We start with a small helical protein, 67 residues long, placed by design against shikimate kinase from a Marinimicrobia bacterium. Shikimate kinase uses ATP to phosphorylate shikimate, a step on the route to the aromatic amino acids. Everything that follows, structures and binding effects alike, is computed rather than measured, and could be wrong.

Target, shikimate kinase: MQKNNEHIFLIGMMGSGKTSVGKFLSKQLNIPIIDSDSYIIEKLKMTTEKIFKNYGEKKFRILEKECLEKNLNGKQCIFSMGGGSILNEKNRSIFKNSKNTFLFQCSALTSKSRIKNDDKSMRPLIEKNNLEQDLQTIWLKRKKMYKECATHTIITDNKTIENISMEILSILNES

Starting design: MSSRRRRRIRRFLRRLAIILKALLRILSDRAHHAKNPEERRRFSEISRIIALILIAVLKIRFRLRNQ

Predicted starting complex, target first:
């Protein structure tokens, strides 16, 4: 049957709205959400920043792949995948072969705004970093891979969670 | 529910969704051309209600695929 191929994959840069929209859709459709960053954070009991510092990017990418592979053969899920998940070739193949892979695309400015709004604690990073420039640089390096993997692209600039979710629901409702 | 009845309901809900989407476009246009903030708020509030109804319609239609 089509159950394993009916997973919903949300991919895109950090701050593009994947997790918020994924949680909303999970509630509306009664489909479990799996967030790869949350999976890794719960497994290692530390923030992604500390994981990168203590264990490196290689370990993080292994755990991203593990999250995806562990749940592919189960019941339909909504996967909110970390921004770097498309760097792994096997992950790209999974996303590309699904009819329900949604790329969340937005400007670096929108991403920056959403990241700041989700974490209101004062962080030294905010005062010292070039977050918008870094996001733009990462997007330019990765955009070809994102575009090749996605079956649908959703522009999330200037849209609410509800508006983005309506677009996805409309696409999911196509016969 | 029979397969035939399910398909009929899904077609009805698709048509309803089309109407609700058209209404949202009209309300968005009205809000953008509103003469004062109170009128803009009224159109935006009605738009929010219609959007919630549309989400419910699409959710029900999606679930009927899986029965």
């Amino acid at each position: 049957m089509q159950k394993n191929n009916e997973h919903i994959f949300l991919i895109g840069m950090m701050g593009s709205g994947k997790t918020s929209v994924g949680k909303f859709l999970s509630k509306q459709l009664n489909i479990p959400i799996i967030d790869s960053d949350s999976y890794i954070i719960e497994k290692l009991k530390m923030t992604t920043e500390k994981i990168f510092k203590n264990y490196g990017e290689k370990k993080f990418r292994i755990l991203e792949k593990e999250c995806l592979e562990k749940n592919l053969n189960g019941k339909q899920c909504i996967f909110s995948m970390g921004g770097g998940s498309i760097l792994n070739e096997k992950n790209r193949s999974i996303f590309k072969n699904s009819k329900n892979t949604f790329l969340f695309q937005c400007s670096a400015l929108t991403s920056k705004s959403r990241i700041k709004n989700d974490d209101k604690s004062m962080r030294p990073l905010i005062e010292k970093n070039n977050l918008e420039q870094d996001l733009q640089t990462i997007w330019l390096k990765r955009k070809k891979m994102y575009k090749e993997c996605a079956t649908h692209t959703i522009i999330t600039d200037n849209k609410t969670i509800e508006n983005i979710s309506m677009e996805i629901l409309s696409i999911l409702n196509e016969s | 529910m029979s397969s035939r009845r399910r398909r009929r309901i899904r077609r009805f809900l698709r048509r309803l969704a089309i109407i609700l989407k058209a209404l949202l476009r009209i309300l968005s246009d009205r809000a953008h051309h509103a003469k004062n903030p109170e009128e803009r708020r009224r159109f935006s509030e009605i738009s929010r209600i219609i959007a919630l109804i549309l989400i419910a319609v699409l959710k029900i239609r999606f679930r009927l695929r899986n029965q």

Two helices of the binder matter here, and the second does most of the work. It lies against helices of the target, where its Ala51, Leu54 and Ile55 meet the target's Met166, and Ile55 also reaches Phe24, Gln28 and Glu162. Further along, the binder's Leu58 sits on the target's Leu169, and its backbone hydrogen-bonds to Asn173. Phe62 covers the target's Leu29, Ile31 and Leu172. Around this greasy strip are polar contacts: the binder's Arg61 hydrogen-bonds to the target's Asn173, Arg63 to the backbone of Gln28, and Arg65 to the backbone of Leu172, although Arg65 also lies near Lys99, which carries the same charge. From the first helix, Lys21 hydrogen-bonds to the target's Ser170.

We begin with that first helix and the mutant R10K/K21N. Relative to the working design, R10K/K21N is predicted to bind worse. Before the change, the binder's Lys21 holds Ser170 of the target, while Arg10 only grazes Asn173. Afterwards the model no longer places either side chain with confidence. Asparagine is shorter than lysine and uncharged, so it may not reach Ser170, but the two changes come together and neither can be blamed alone. The working design stays as it is.

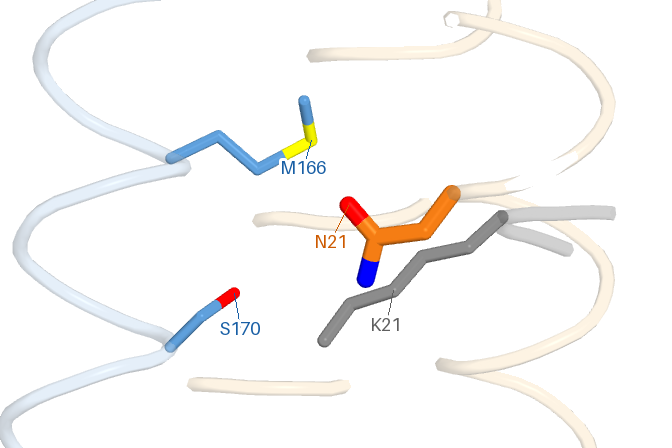
Close-up of K21N, with the old side chain in gray, the new one in orange, and the target's Met166 and Ser170 in blue. Only one of the repeated predictions is pictured each time, with dashes for its possible hydrogen bonds; a bond that most other predictions lack is treated as absent in the text.

Next come two changes on the second helix, L58M and F62L. Here's what L58M/F62L does to this binder: it is predicted to lower affinity. Met58 keeps Leu169 and the backbone hydrogen bond to Asn173, and adds contact with Ser170. Leu62 keeps the target's Leu172 but gives up Leu29 and Ile31, and Ala51 loses Met166. The smaller leucine plausibly covers less of the target than phenylalanine did, though the pair does not show which change matters. We return to the working design.

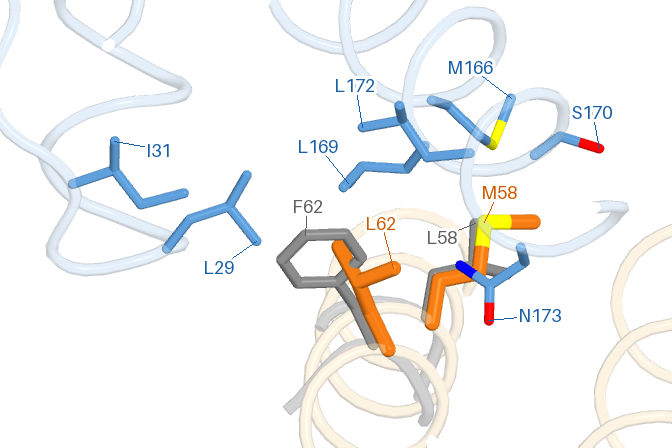
Close-up of L58M/F62L, with the target's Leu29, Ile31, Met166, Leu169, Ser170, Leu172 and Asn173.

F62L appears again, now joined by R63Q. In the presence of F62L/R63Q, predicted binding to the target appears enhanced. Leu62 again touches only Leu172, and Gln63 loses the hydrogen bond that Arg63 made to the backbone of the target's Gln28. Elsewhere the binder gains: Leu24 reaches Met166, Ile55 adds Leu169, and Arg48 forms a salt bridge with Glu162. That pairing of opposite charges may help repay the losses. Notice that F62L now sits in both a weaker mutant and a stronger one, so its partner matters. This mutant becomes the working design.

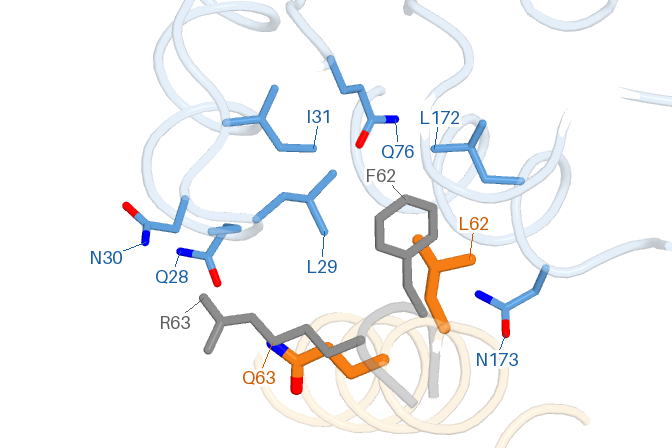
Close-up of F62L/R63Q, with the target's Gln28, Leu29, Asn30, Ile31, Gln76, Leu172 and Asn173.

On this new background we try L58M once more, with N66L. Next to the working design, the L58M/N66L mutant is predicted to bind the target worse. The contacts do not explain it. Met58 touches Met166 as well as Leu169 and Ser170, its backbone still bonds to Asn173, and Arg65 picks up the backbone of the target's Ser175. Residue 66 has no steady contact with the target as either asparagine or leucine. The working design is unchanged.

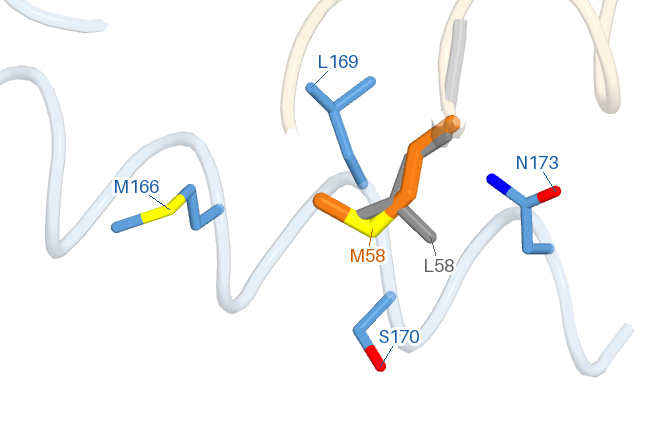
Close-up of L58M, with the target's Met166, Leu169, Ser170 and Asn173.

Now two leucines in the greasy strip turn polar, in L54E/L62N. With L54E/L62N, the binder appears, by prediction, to bind the target far less tightly. Leu54 sits on the target's Met166 and Leu62 on Leu172, both nonpolar partners. After the changes, neither new side chain has a position the model trusts. A charged glutamate and a polar asparagine are poor company for such neighbors, which is the likely reason, although the two effects cannot be separated. The mutant is dropped.

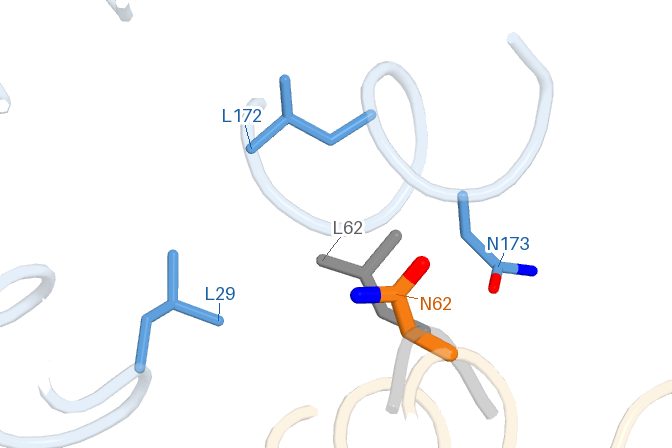
Close-up of L62N, with the target's Leu29, Leu172 and Asn173.

K59R/R61Q edits the polar rim of the same helix. Provided K59R/R61Q is present, the binder's hold on the target is expected to stay about the same. Arg59 rests on the target's Gln28 just as Lys59 did, with the same charge. Gln61 still touches Asn173 but loses Arg61's hydrogen bonds to it. Two new ones appear nearby, from the backbone of Leu62 to Asn173 and from Arg65 to the backbone of Ser175, and these may make up the difference. With no predicted gain, we keep the working design.

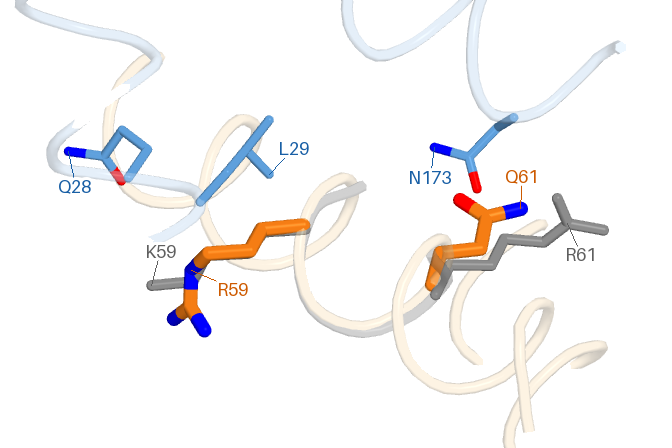
Close-up of K59R/R61Q, with the target's Gln28, Leu29 and Asn173.

Back to position 54, this time with histidine, in L54H/N66L. Relative to the working design, L54H/N66L is predicted to bind worse. His54 still touches the target's Met166, so the contact survives while its character changes: histidine is more polar than leucine and likely suits methionine less well. The binder's Lys21 also loses its hydrogen bond to Ser170. Residue 66 again makes no steady contact, but since it changes too, the case against histidine is not airtight. The working design stands.

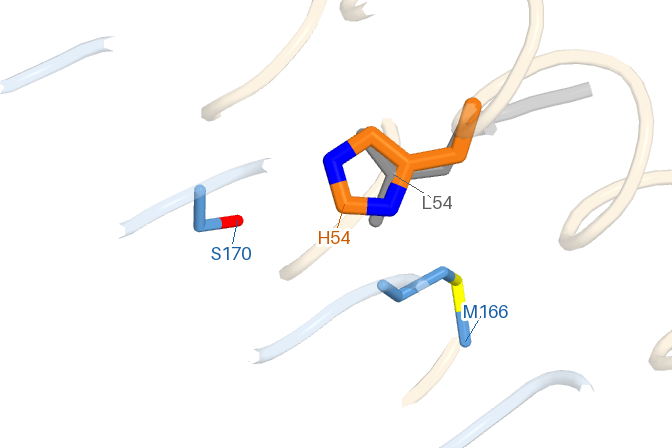
Close-up of L54H, with the target's Met166 and Ser170.

A51S/L52M changes two adjacent residues earlier in the second helix. Here's what A51S/L52M does to this binder: it is predicted to raise affinity. Ser51 keeps Ala51's contact with the target's Met166. Leu52 only brushes Phe24 and Glu162, whereas Met52 settles against Phe24. Methionine's long nonpolar side chain is a natural partner for an aromatic ring, so this new contact is the likelier source of the gain, though the pair is not split. We carry both changes forward.

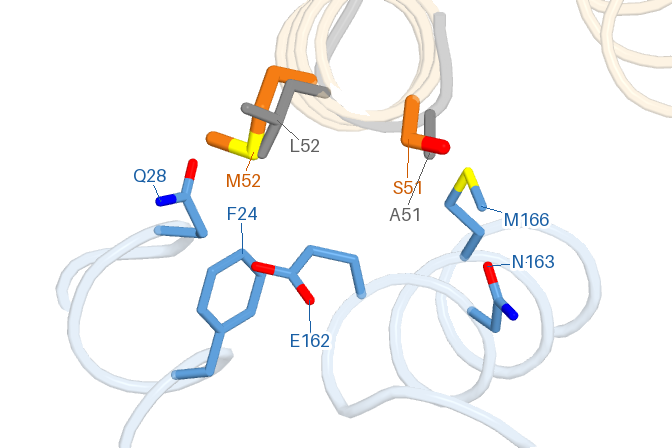
Close-up of A51S/L52M, with the target's Phe24, Gln28, Glu162, Asn163 and Met166.

The next mutant is K59V/R65K. In the presence of K59V/R65K, binding to the target appears enhanced, again as a prediction. In the working design, Lys59 lies over the target's Gln28 and Leu29. Val59 keeps both and adds Leu169. Lys65 gives up Arg65's hydrogen bond to the backbone of Leu172 and makes one to the backbone of Ser175. Nonpolar valine probably suits the two leucines better than a charged lysine does, but R65K may contribute as well. This mutant becomes the working design.

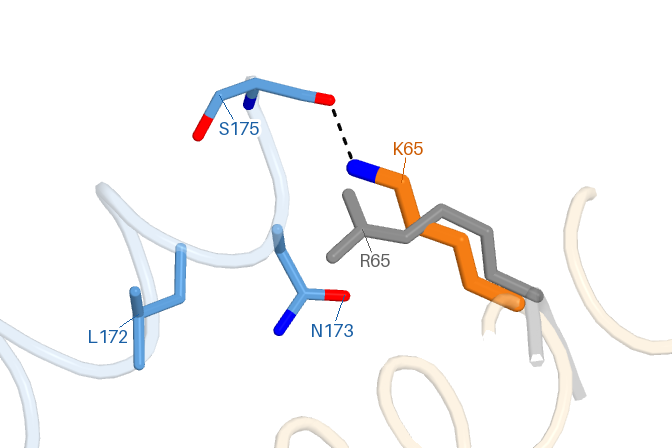
Close-up of R65K, with the target's Leu172, Asn173 and Ser175.

L58M returns alongside R61M. Next to the working design, the L58M/R61M mutant is predicted to bind the target about equally well. Met58 keeps Leu169 and its backbone bond to Asn173, and adds Met166 and Ser170. Met61 touches Asn173 but cannot replace arginine's hydrogen bonds. Instead, the binder's Arg10 and Lys65 now bond to Asn173, while Lys21 lets go of Ser170. The polar contacts seem to be shared out differently rather than lost. The working design does not move.

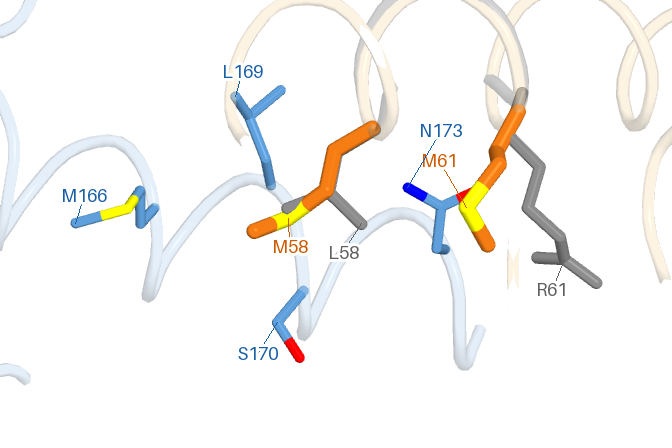
Close-up of L58M/R61M, with the target's Met166, Leu169, Ser170 and Asn173.

R61M comes back with a different partner, R41A. With R41A/R61M, the binder appears, in the model, to bind the target about as tightly as before. Position 41 has no steady contact with the target before or after. At 61 the hydrogen bonds to Asn173 go again, and again Arg10 and Lys65 take up bonds there. That replacement is a reasonable explanation for the level result. We keep the working design.

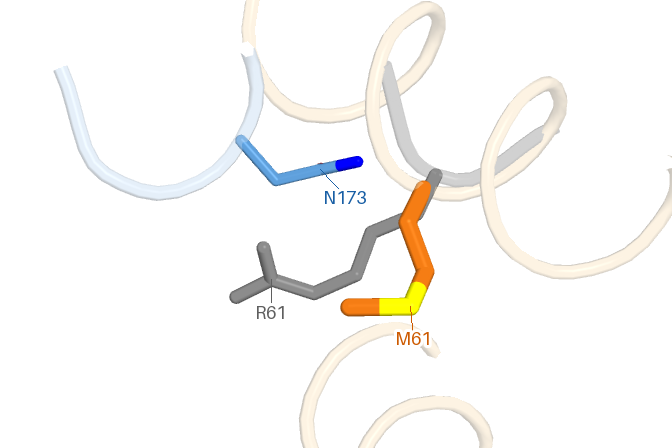
Close-up of R61M, with the target's Asn173.

L58A/V59Q alters two neighbors in the middle of the strip. Provided L58A/V59Q is present, the binder's hold on the target is expected to loosen a great deal. Ala58 still touches Leu169, and its backbone still bonds to Asn173, but it is much smaller than leucine and likely fills less space. Gln59 gains a hydrogen bond to the backbone of Gln28 and loses Leu29 and Leu169. Met52 also loses Phe24, and Arg61 loses one of its bonds to Asn173. The changes are not separated here, and the mutant is set aside.

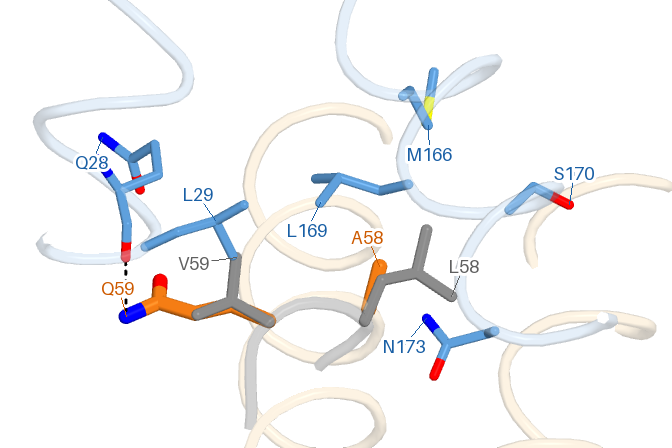
Close-up of L58A/V59Q, with the target's Gln28, Leu29, Met166, Leu169, Ser170 and Asn173.

F12V/A31R changes two residues of the first helix. Relative to the working design, F12V/A31R is predicted to bind about the same. Neither position has a steady contact with the target, before or after, so there is little at the interface to disturb. The working design remains.

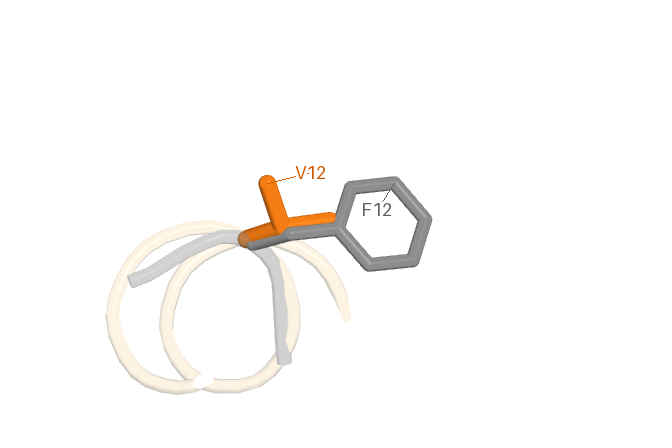
Close-up of F12V, where no target residue is close enough to be drawn.

M52K/L54W returns to the stretch around Phe24 and Met166. Here's what M52K/L54W does to this binder: it is predicted to lower affinity. Lys52 leaves Phe24 and only grazes Glu162, despite the opposite charge. Trp54 holds Met166 and adds Ser170, yet contacts around it fall away: Lys21 with Ser170, Leu24 with Met166, and Arg61's packing on Asn173. A side chain as bulky as tryptophan may be pushing its surroundings out of place, but losing Met52 could matter as much. The working design is kept.

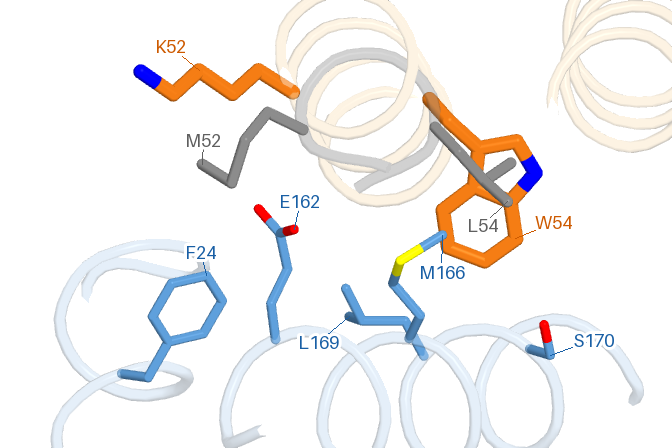
Close-up of M52K/L54W, with the target's Phe24, Glu162, Met166, Leu169 and Ser170.

V59Q now reappears with S51M. In the presence of S51M/V59Q, predicted binding to the target appears more or less unaffected. Met51 reaches Glu162 and Asn163 as well as Met166. Gln59 repeats its trade, a hydrogen bond to the backbone of Gln28 in place of Leu29 and Leu169, and Leu24 loses Met166. The wider reach of Met51 may offset what is lost. The comparison also casts suspicion on L58A in the earlier V59Q mutant, without proving it. Nothing is carried forward.

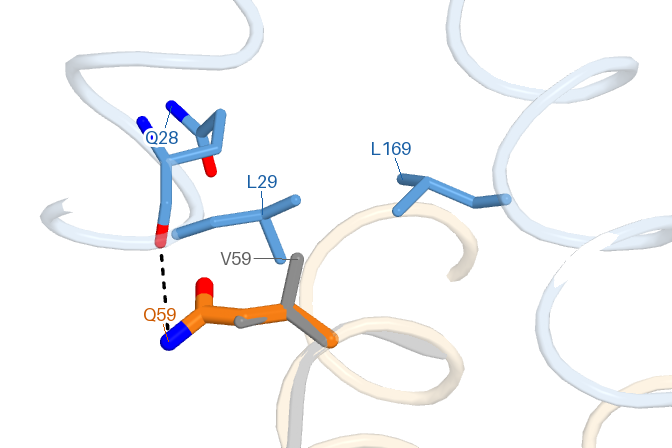
Close-up of V59Q, with the target's Gln28, Leu29 and Leu169.

L58P/L62S alters two leucines one helical turn apart. Next to the working design, the L58P/L62S mutant is predicted to bind the target far worse. Leu58 covers Leu169 and Leu62 covers Leu172 and Asn173; afterwards neither position is modelled with confidence. Proline usually disrupts the middle of a helix, and that is the likely reason, with polar serine perhaps adding to the damage. The working design stays.

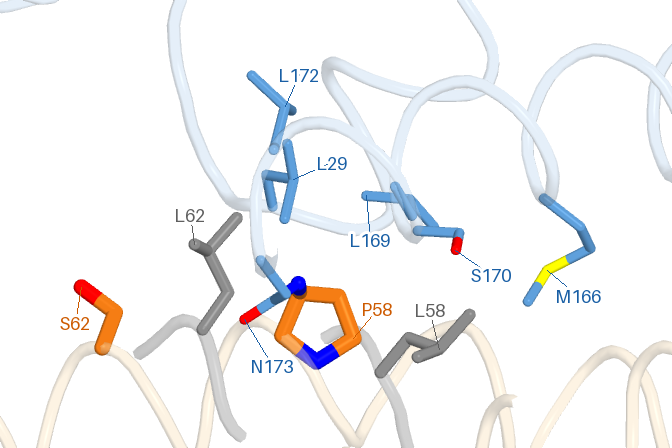
Close-up of L58P/L62S, with the target's Leu29, Met166, Leu169, Ser170, Leu172 and Asn173.

K21I/I55V pairs a change on each helix. With K21I/I55V, the binder appears, by prediction, to bind the target less tightly. Ile21 cannot make Lys21's hydrogen bond to Ser170 and finds no steady contact of its own. Val55, one carbon shorter than isoleucine, keeps Phe24, Gln28 and Met166 but loses Glu162 and Leu169. Both losses point the same way, so the blame stays shared. The mutant is not adopted.

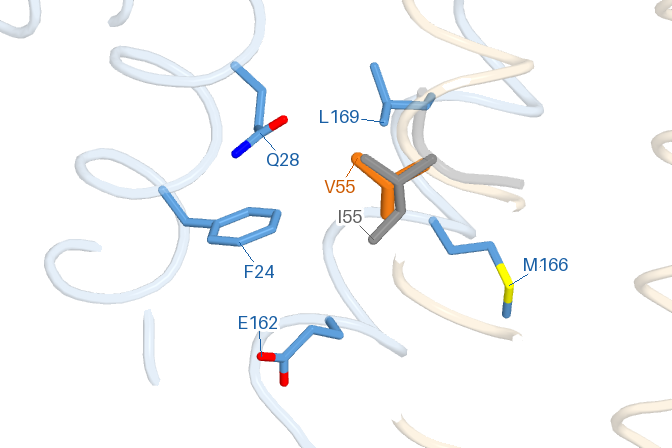
Close-up of I55V, with the target's Phe24, Gln28, Glu162, Met166 and Leu169.

The best design overall is therefore the one reached with K59V/R65K. It carries A51S, L52M, K59V, F62L, R63Q and R65K, and is predicted to bind far better than the starting design.

Final design: MSSRRRRRIRRFLRRLAIILKALLRILSDRAHHAKNPEERRRFSEISRIISMILIAVLVIRLQLKNQ

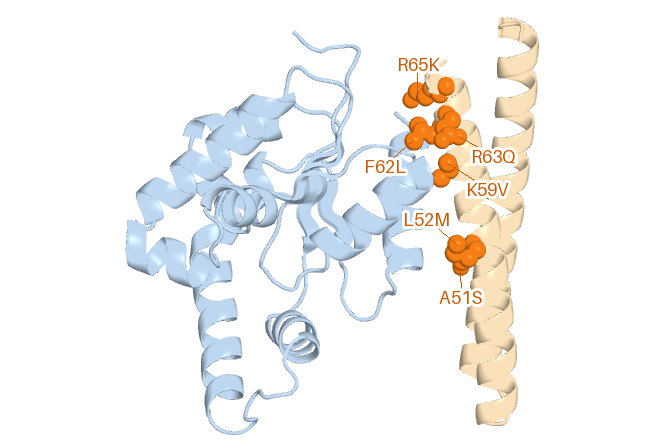
The whole final complex, with the target in pale blue, the binder in pale orange, and the side chains that differ from the start as orange spheres.

What does this target want from a binder? The predictions favor a nonpolar strip along the second helix. Position 54 does best as leucine on Met166; glutamate, histidine and tryptophan all come with weaker predicted binding, each beside another change. Position 55 seems to favor isoleucine, which spans Phe24 to Leu169, though valine was tried only alongside the loss of Lys21. Position 58 favors leucine: methionine is at best neutral, while alanine and proline accompany large predicted losses. At 62 leucine serves well, and asparagine and serine appear only in mutants predicted to fare far worse. At 52, methionine against Phe24 looks better than lysine. Position 59 accepts valine, and glutamine can be tolerated in the right company.

The polar rim is more forgiving. Arginine at 61 bonds to Asn173, yet glutamine or methionine there costs little when neighbors step in. Lysine at 21 is worth keeping for Ser170, though one mutant loses that bond without a predicted penalty. Above all, the predictions advise against putting charge, or a helix-breaking proline, into the strip that faces Met166, Leu169 and Leu172.